User: A methionine lies among the strands of the site I want to bind, with a lysine beside it. The target is an FHA domain-containing protein from unclassified Acidobacteriota, and the design is an 82-residue minibinder.

Target: MMVECPQCGTADLLDEESFGGRSKLQVECTKCGHLYLARAAVPLEEPAGGAKKPKEIRHTGLTTVVEIRTRLPEGKKVALVVMKGPARGTVLPITKPEVILGRVDADLVIPDTQISGKHCTLEIRDTAAILRDLGSTNGIFVGAEQVKTARLEHLSEFRIGATTLMFTVTDAE

Starting binder: GEEEEEEEEEEEFFYRKIFLDAMLMRFKRLIREGLYSRSEYQFYRRVFKNAIKQARRAKRYALAEYFKEEYEKFKRFIREAQ

Co-folded model of the target and the binder:
Amino acid sequence: MMVECPQCGTADLLDEESFGGRSKLQVECTKCGHLYLARAAVPLEEPAGGAKKPKEIRHTGLTTVVEIRTRLPEGKKVALVVMKGPARGTVLPITKPEVILGRVDADLVIPDTQISGKHCTLEIRDTAAILRDLGSTNGIFVGAEQVKTARLEHLSEFRIGATTLMFTVTDAE
Amino acid sequence: GEEEEEEEEEEEFFYRKIFLDAMLMRFKRLIREGLYSRSEYQFYRRVFKNAIKQARRAKRYALAEYFKEEYEKFKRFIREAQ
Repeated sequence: MMVECPQCGTADLLDEESFGGRSKLQVECTKCGHLYLARAAVPLEEPAGGAKKPKEIRHTGLTTVVEIRTRLPEGKKVALVVMKGPARGTVLPITKPEVILGRVDADLVIPDTQISGKHCTLEIRDTAAILRDLGSTNGIFVGAEQVKTARLEHLSEFRIGATTLMFTVTDAE
Repeated sequence: GEEEEEEEEEEEFFYRKIFLDAMLMRFKRLIREGLYSRSEYQFYRRVFKNAIKQARRAKRYALAEYFKEEYEKFKRFIREAQ
């Protein structure tokens, strides 16, 4: 069935079997990372087959179907490493599954005058993360491209203001 | 107390290790993309040398040797990339 992200409008295919007998399934947009509820196209309610617990996540080829798990990875340390900018050389540990990055009154404070007070959020999804712009003045850049959202993996880089950051996931040993 | 200072020192060295690893991975990427610069190399070289000195001053000799080995890998990578 076809699903459409309510945030960015990206259309993807979702395998009906992914619902596991449920009428709704939470999915992650492959482009912007927005979590939203997808509804089964034509659910028939059966009086004898009660809903079961969600089944394991299955790939449909075009969209990743996941259980919603905003969480820090077990046995690993998640951090942002400042690679360029006024705070170059700083390591910013991420100890909460969702953090706000900004110049002031943020979970991770970066002393860069080109960064908005509350500039963006970073939501940790095990070993990956979703970066979202909070209406910042100067935006978020991945390479030369300004983006409103980005999916980050180990060693992904992004820039806010004059500061270049690298997302890292390291074994805690 | 002494336990708090030792724990903070261990955490500081752990984050310095993270930074050094990130620098090495970034530098490898810059070389592959043709964005290598001498100023980046000199910065990374100073960071490695300072990390080795700080570990030795703290009498963390195994850690100092780890940083030295990483620095030698960094230098070897540069020679082989040219």

How do they meet?

Model: The binder's first helix lies across that methionine, Met83, and other nonpolar target residues, while its second helix reaches the target's Lys84 and Arg88. All structures and outcomes here are computed, with no experiment behind them. Each round is compared with the parent sequence, the best design so far.

User: How would you classify Phe19Gln/Ala22Leu: enhancing, neutral or detrimental?

Model: Strongly detrimental to predicted affinity, so both edits are dropped. In the parent's first helix, Phe19 rests on the target's Val81, Gly89 and Val91, and Ala22 on Val81 and Met83. The variant cannot be placed reliably on the target. Leucine may crowd a tight spot, but this round cannot separate the edits.

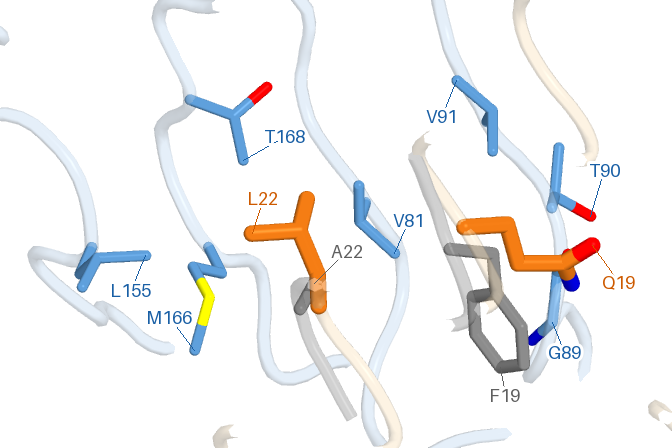
Phe19Gln/Ala22Leu with target Val81, Gly89 and Val91, showing old side chains in gray, new ones in orange and target residues in blue. Only one of the repeated predictions is pictured each time, with dashes for its possible hydrogen bonds; the text follows the consensus of the predictions, so the two can differ.

User: Does Arg26Tyr improve recognition of the target?

Model: Yes, predicted recognition improves, and this becomes the parent sequence. Arg26, in the first helix, forms a salt bridge with the target's Glu157 but also lies near the positive Lys84. Tyrosine keeps the packing against Met83, Glu157 and Met166, and the binder's Arg29 now leans on Glu157. Relief of charge repulsion plausibly outweighs the lost bridge.

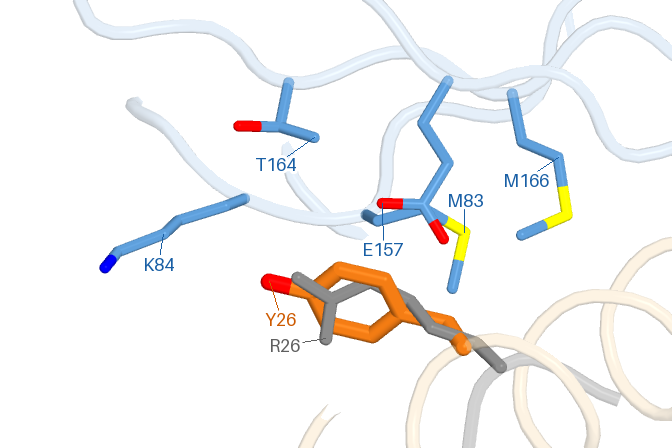
Arg26Tyr with target Met83, Lys84, Glu157 and Met166.

User: A colleague thinks Met25Ile binds more poorly than the parent sequence. Is that so?

Model: No, predicted binding is comparable, and Met25 stays. Either side chain reaches from the first helix to the target's Leu155. The branched isoleucine also meets Met166, but that added contact brings no evident advantage.

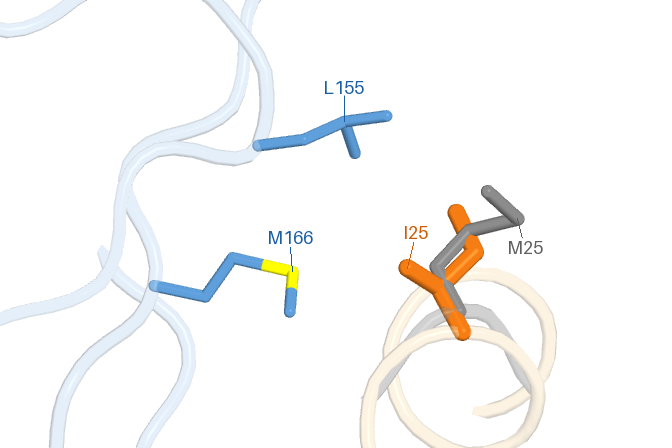
Met25Ile with target Leu155 and Met166.

User: Does Ala22Pro leave the target more firmly bound?

Model: No, far less firmly in the prediction, so alanine stays. Ala22 sits against the target's Val81, whereas the proline variant has no dependable bound arrangement. Proline lacks the backbone amide hydrogen that a helix uses for hydrogen bonding, so it probably distorts the middle of the binding helix.

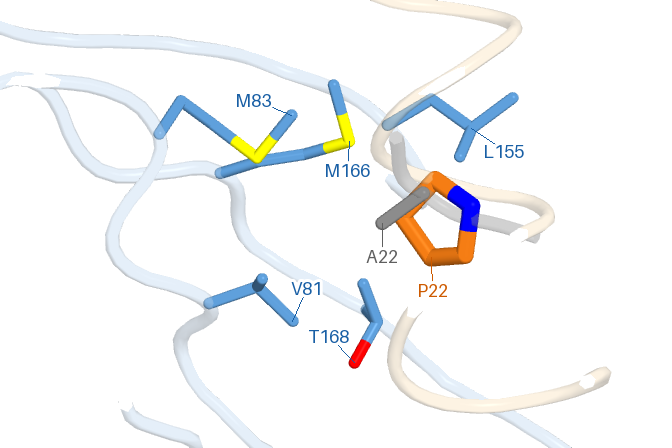
Ala22Pro with target Val81, Met83 and Met166.

User: Does Met23Asp reduce binding?

Model: Yes, predicted binding falls sharply, and the edit is discarded. The binder's Met23, in the first helix, lies against the target's Met83. With aspartate, no trustworthy complex emerges. A likely cause is the cost of stripping water from a carboxylate beside a nonpolar side chain.

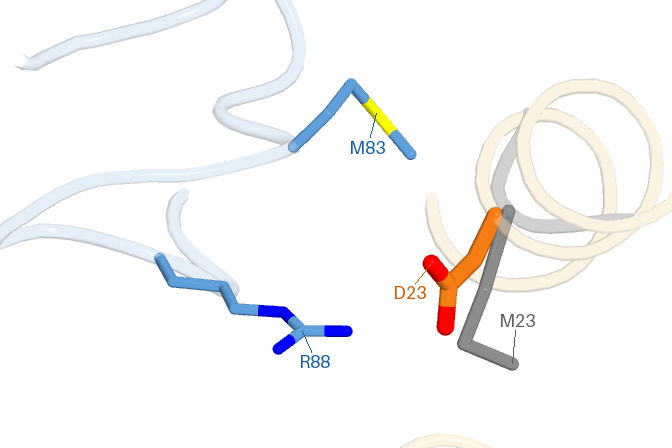
Met23Asp with target Met83 and Arg88.

User: Is Tyr15His enhancing, neutral or detrimental?

Model: Neutral for predicted affinity, so Tyr15 remains. Histidine covers the target's Val91 and Pro93 from the first helix, as tyrosine does, although the binder's Phe19 loses touch with Val91. A smaller ring seems sufficient for this patch.

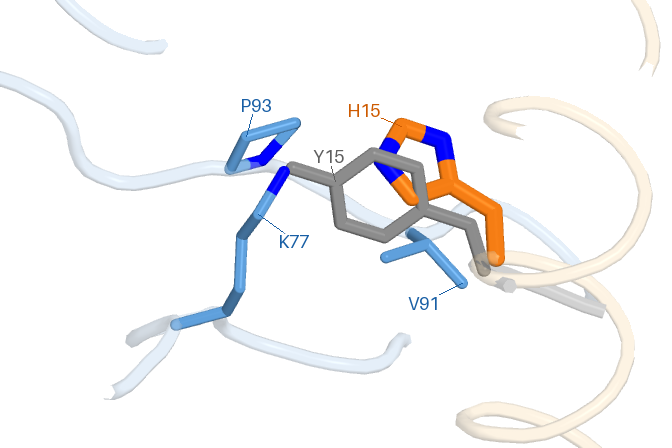
Tyr15His with target Lys77, Val91 and Pro93.

User: Does Tyr26Trp give better recognition?

Model: No, predicted recognition worsens, and tyrosine is kept. Both rings contact the target's Met83, Glu157 and Met166, so the contacts alone do not explain the loss. The larger indole may fit the same space less comfortably.

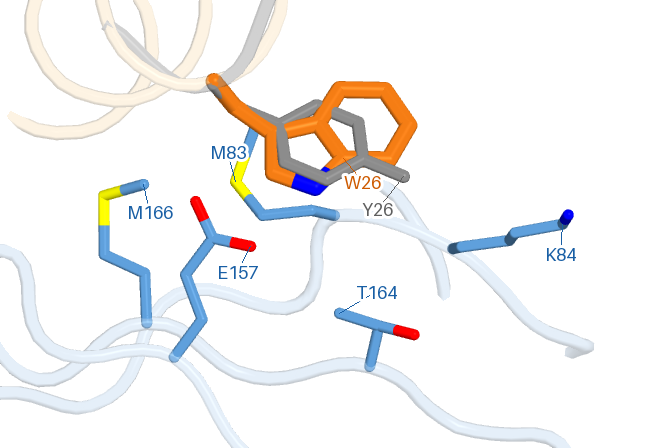
Tyr26Trp with target Met83, Glu157 and Met166.

User: My colleague expects poorer binding from Met25Lys. Do the predictions agree?

Model: No, computed binding is about the same, and the parent sequence stands. Lysine keeps methionine's contact with the target's Leu155. Its hydrocarbon stem can presumably supply the packing while the charged tip stays in water.

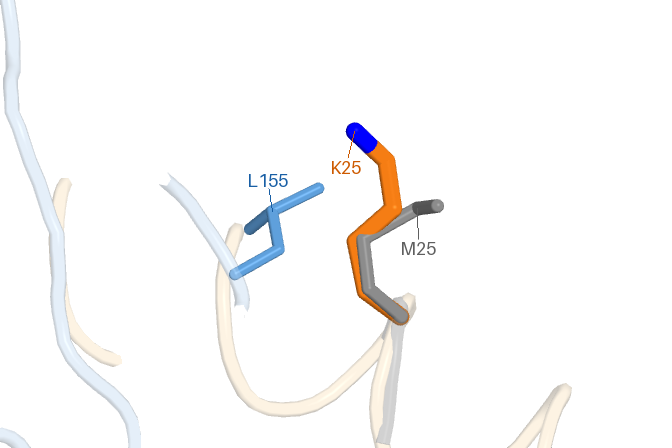
Met25Lys with target Leu155.

User: Is the target held more firmly with Met23Ser/Gln54Asp?

Model: Yes, more firmly as modelled, and both edits enter the parent sequence. Where Met23 rests against the target's Met83, the small, uncharged serine only grazes it. Binder position 54, in the second helix, has no lasting target contact before or after. These contacts do not account for the gain, and neither edit can be credited alone.

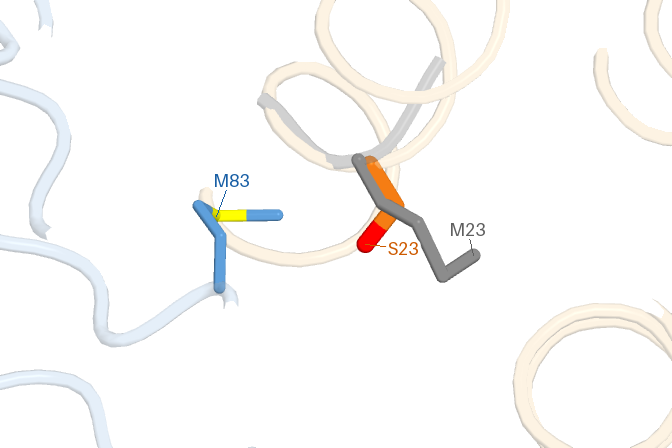
Met23Ser with target Met83.

User: Does Glu11Lys weaken binding?

Model: No, predicted binding holds, and Glu11 is retained. Neither side chain at this first-helix position engages the target steadily, which may be why even reversing the charge matters so little.

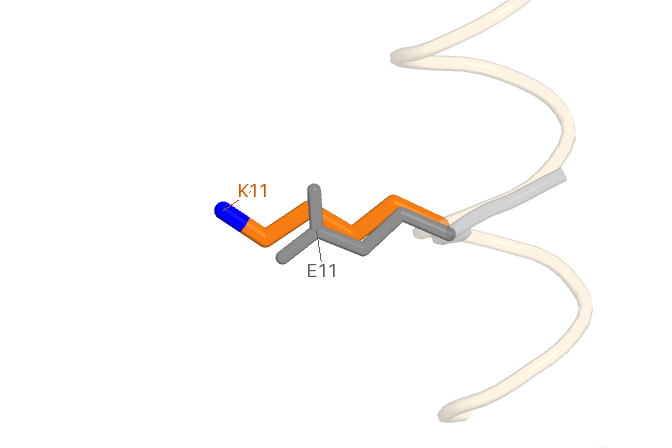
Glu11Lys, with no target residue near enough to be drawn.

User: How does Glu40Pro classify: enhancing, neutral or detrimental?

Model: Neutral in the prediction, and it is not adopted. In the current parent, Glu40 of the second helix only brushes the target's Lys84 and Arg88, and proline brushes just Arg88. There seems to be little interaction to lose, and the backbone apparently accommodates proline better here than at binder position 22.

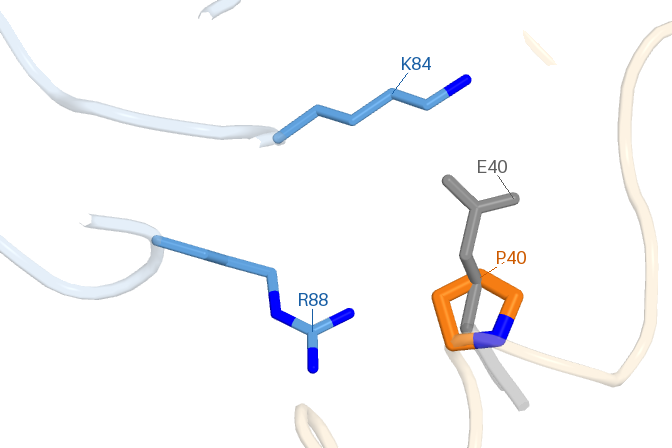
Glu40Pro with target Lys84 and Arg88.

User: Does Glu40Asp improve recognition?

Model: No, predicted recognition is unaffected, so Glu40 stays. The shorter aspartate replaces glancing contacts with a salt bridge to the target's Arg88. Such bridges often yield little when water competes for both charges, which could be the case here.

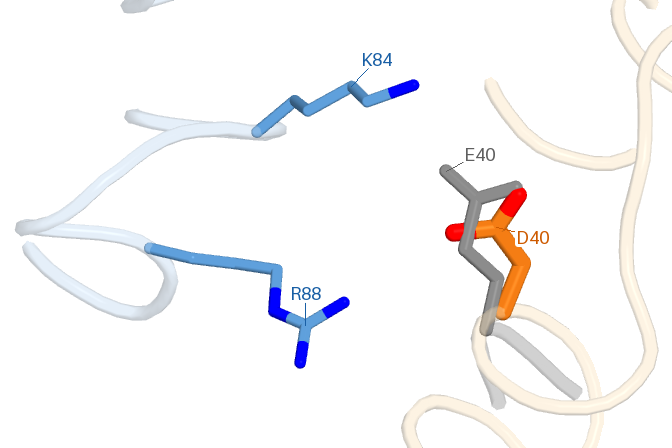
Glu40Asp with target Lys84 and Arg88.

User: Is my colleague correct that Phe19Gln alone binds more poorly than the parent sequence?

Model: No, modelled binding is comparable, and the parent is unchanged. Glutamine gives up phenylalanine's packing on the target's Val81, keeps Val91 and hydrogen bonds to the Gly89 backbone. The binder's Ile18 and Phe43 gain contacts with target Thr168 and Gly89, respectively. This points toward Ala22Leu as the trouble in the first round, though the parent sequence has changed since then.

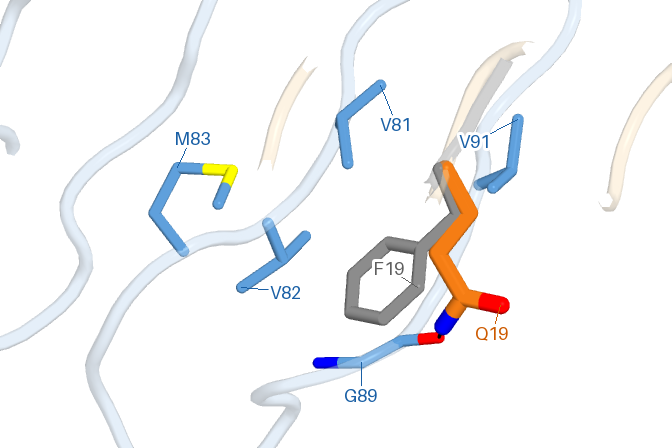
Phe19Gln with target Val81, Gly89 and Val91.

User: Does Phe19Arg give a firmer hold on the target?

Model: No, the predicted hold is about as firm, and the edit is left out. Arginine loses the target's Val81 but lies along Gly89 and Val91, hydrogen bonding to the Gly89 backbone. The binder's Ile18 and Phe43 gain the same contacts as with glutamine, and its Glu40 pairs with target Arg88. These additions may offset the missing ring.

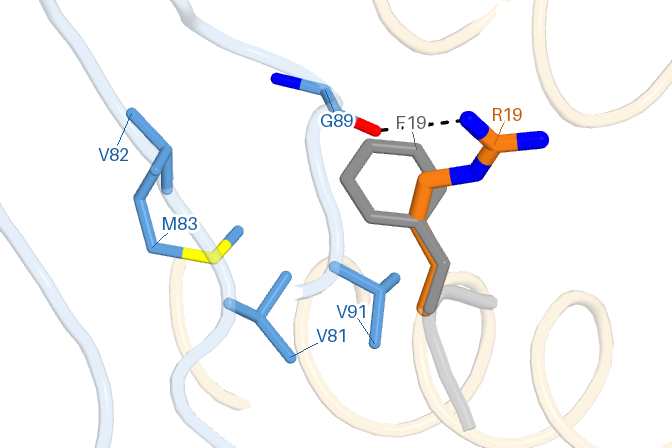
Phe19Arg with target Val81, Gly89 and Val91.

User: Does Tyr44Lys reduce binding?

Model: Yes, it greatly reduces predicted binding, so Tyr44 stays. From the second helix, tyrosine both packs against the target's Met83 and hydrogen bonds to its backbone. Lysine hardly reaches that residue. Binder Ile18 gains target Thr168 and binder Glu40 bridges to Arg88, but these do not compensate. A rigid ring tipped with a hydroxyl seems suited to both jobs in a way that flexible lysine is not.

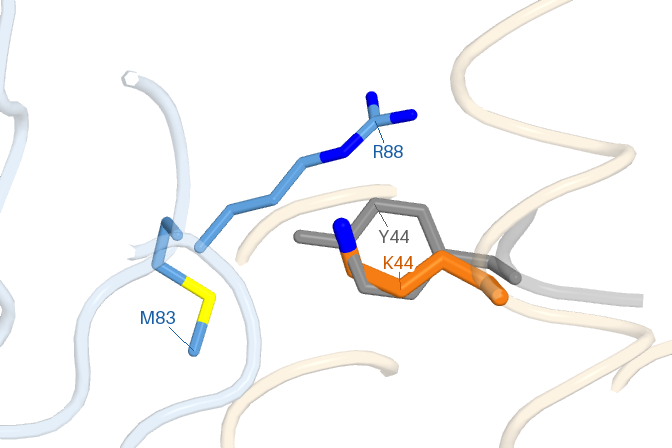
Tyr44Lys with target Met83 and Arg88.

User: Would you call Arg29His enhancing, neutral or detrimental?

Model: Detrimental to predicted affinity, and arginine is kept. Arg29, in the first helix, lies against the target's Glu157 and forms a salt bridge with it. Histidine, shorter and mostly uncharged, keeps only the packing. The lost bridge probably explains the decline, which comes even though binder Ile18 gains target Thr168 and binder Phe19 gains Met83.

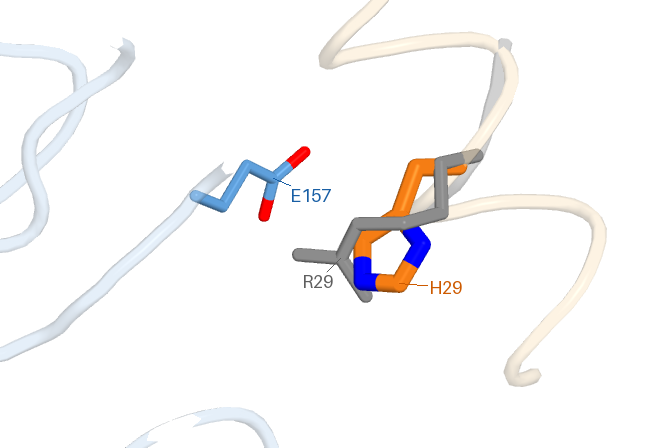
Arg29His with target Glu157.

User: Is the target better recognized with Ile18His/Phe43Leu?

Model: No, predicted recognition is far worse, and neither edit is kept. In the first helix, Ile18 packs against the target's Thr170, whereas histidine hydrogen bonds to Thr168. In the second, Phe43 rests on target Arg88, which leucine scarcely meets.

The binder's Phe14 also loses target Thr170 and Ala172, its Phe19 trades Val91 for Met83 and Arg88, and its Glu40 bridges to Arg88. This suggests that the binder sits differently on the strands, but either edit or both could be responsible.

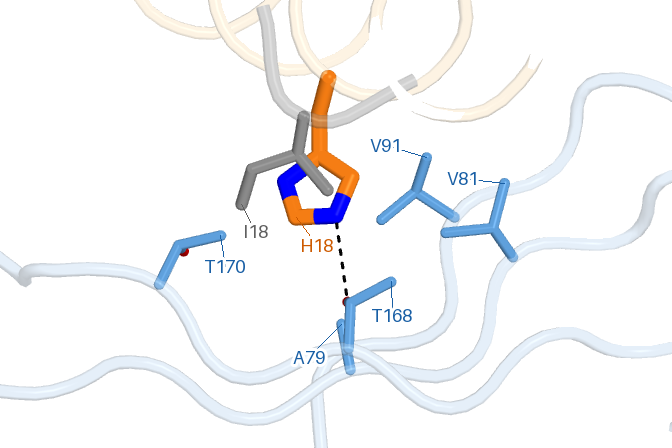
Ile18His with target Val81, Thr168 and Thr170.

User: My colleague thinks Phe19Leu binds more poorly than the parent sequence. Does it?

Model: No, it is predicted to bind more strongly, and it becomes the parent sequence. Leucine keeps the target's Gly89 and Val91 while letting go of Val81. The binder's Phe43 gains target Gly89, and its Tyr26 loses Glu157. The Phe43 contact also appears with glutamine and arginine at position 19, so it cannot be the whole explanation. A compact, nonpolar side chain may simply fit this spot better.

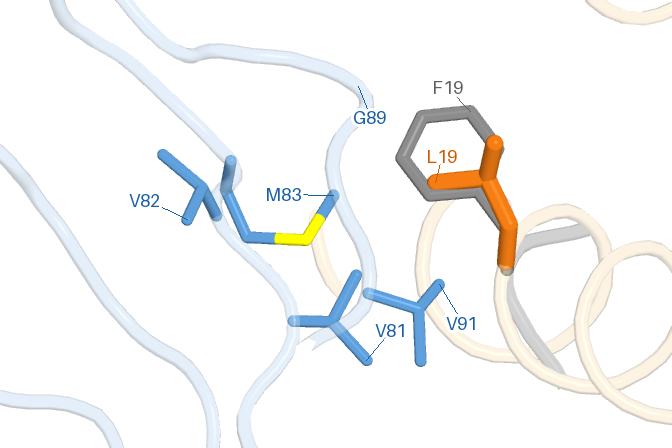
Phe19Leu with target Val81, Gly89 and Val91.

User: Which design is best overall?

Model: The one carrying Phe19Leu/Met23Ser/Arg26Tyr/Gln54Asp. It is predicted to bind far better than the starting design, and its interface is modelled with confidence.

Final binder: GEEEEEEEEEEEFFYRKILLDASLMYFKRLIREGLYSRSEYQFYRRVFKNAIKDARRAKRYALAEYFKEEYEKFKRFIREAQ

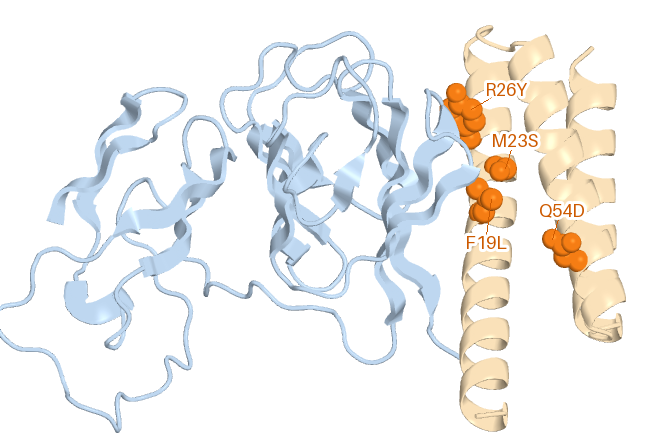
The whole final complex, with the target in pale blue, the binder in pale orange and side chains that differ from the start as orange spheres.

User: What does this target want from a binder?

Model: The predictions favor a largely nonpolar helix face laid across the target's strands, with binder tyrosines at 26 and 44 against its Met83. Tyr44 supplies both packing and a hydrogen bond to the target backbone, and tyrosine does better at 26 than arginine or tryptophan. They also favor binder Arg29 paired with target Glu157, whereas a salt bridge from position 40 appears optional.

Along the first helix, they favor a small alanine at 22 against target Val81 and leucine at 19 over Gly89 and Val91. The binder's Phe14 and Ile18 cover the area around target Thr170, and its Phe43 rests on Arg88 and Gly89, though none of these is tested alone. Ser23 and Asp54 are favored as a pair. Binder positions 15 and 25 accept the alternatives tried, all of which preserve their packing.

The things to avoid in the binder, by these predictions, are proline and probably bulk at 22, aspartate at 23, lysine at 44, histidine at 29, and histidine at 18 combined with leucine at 43.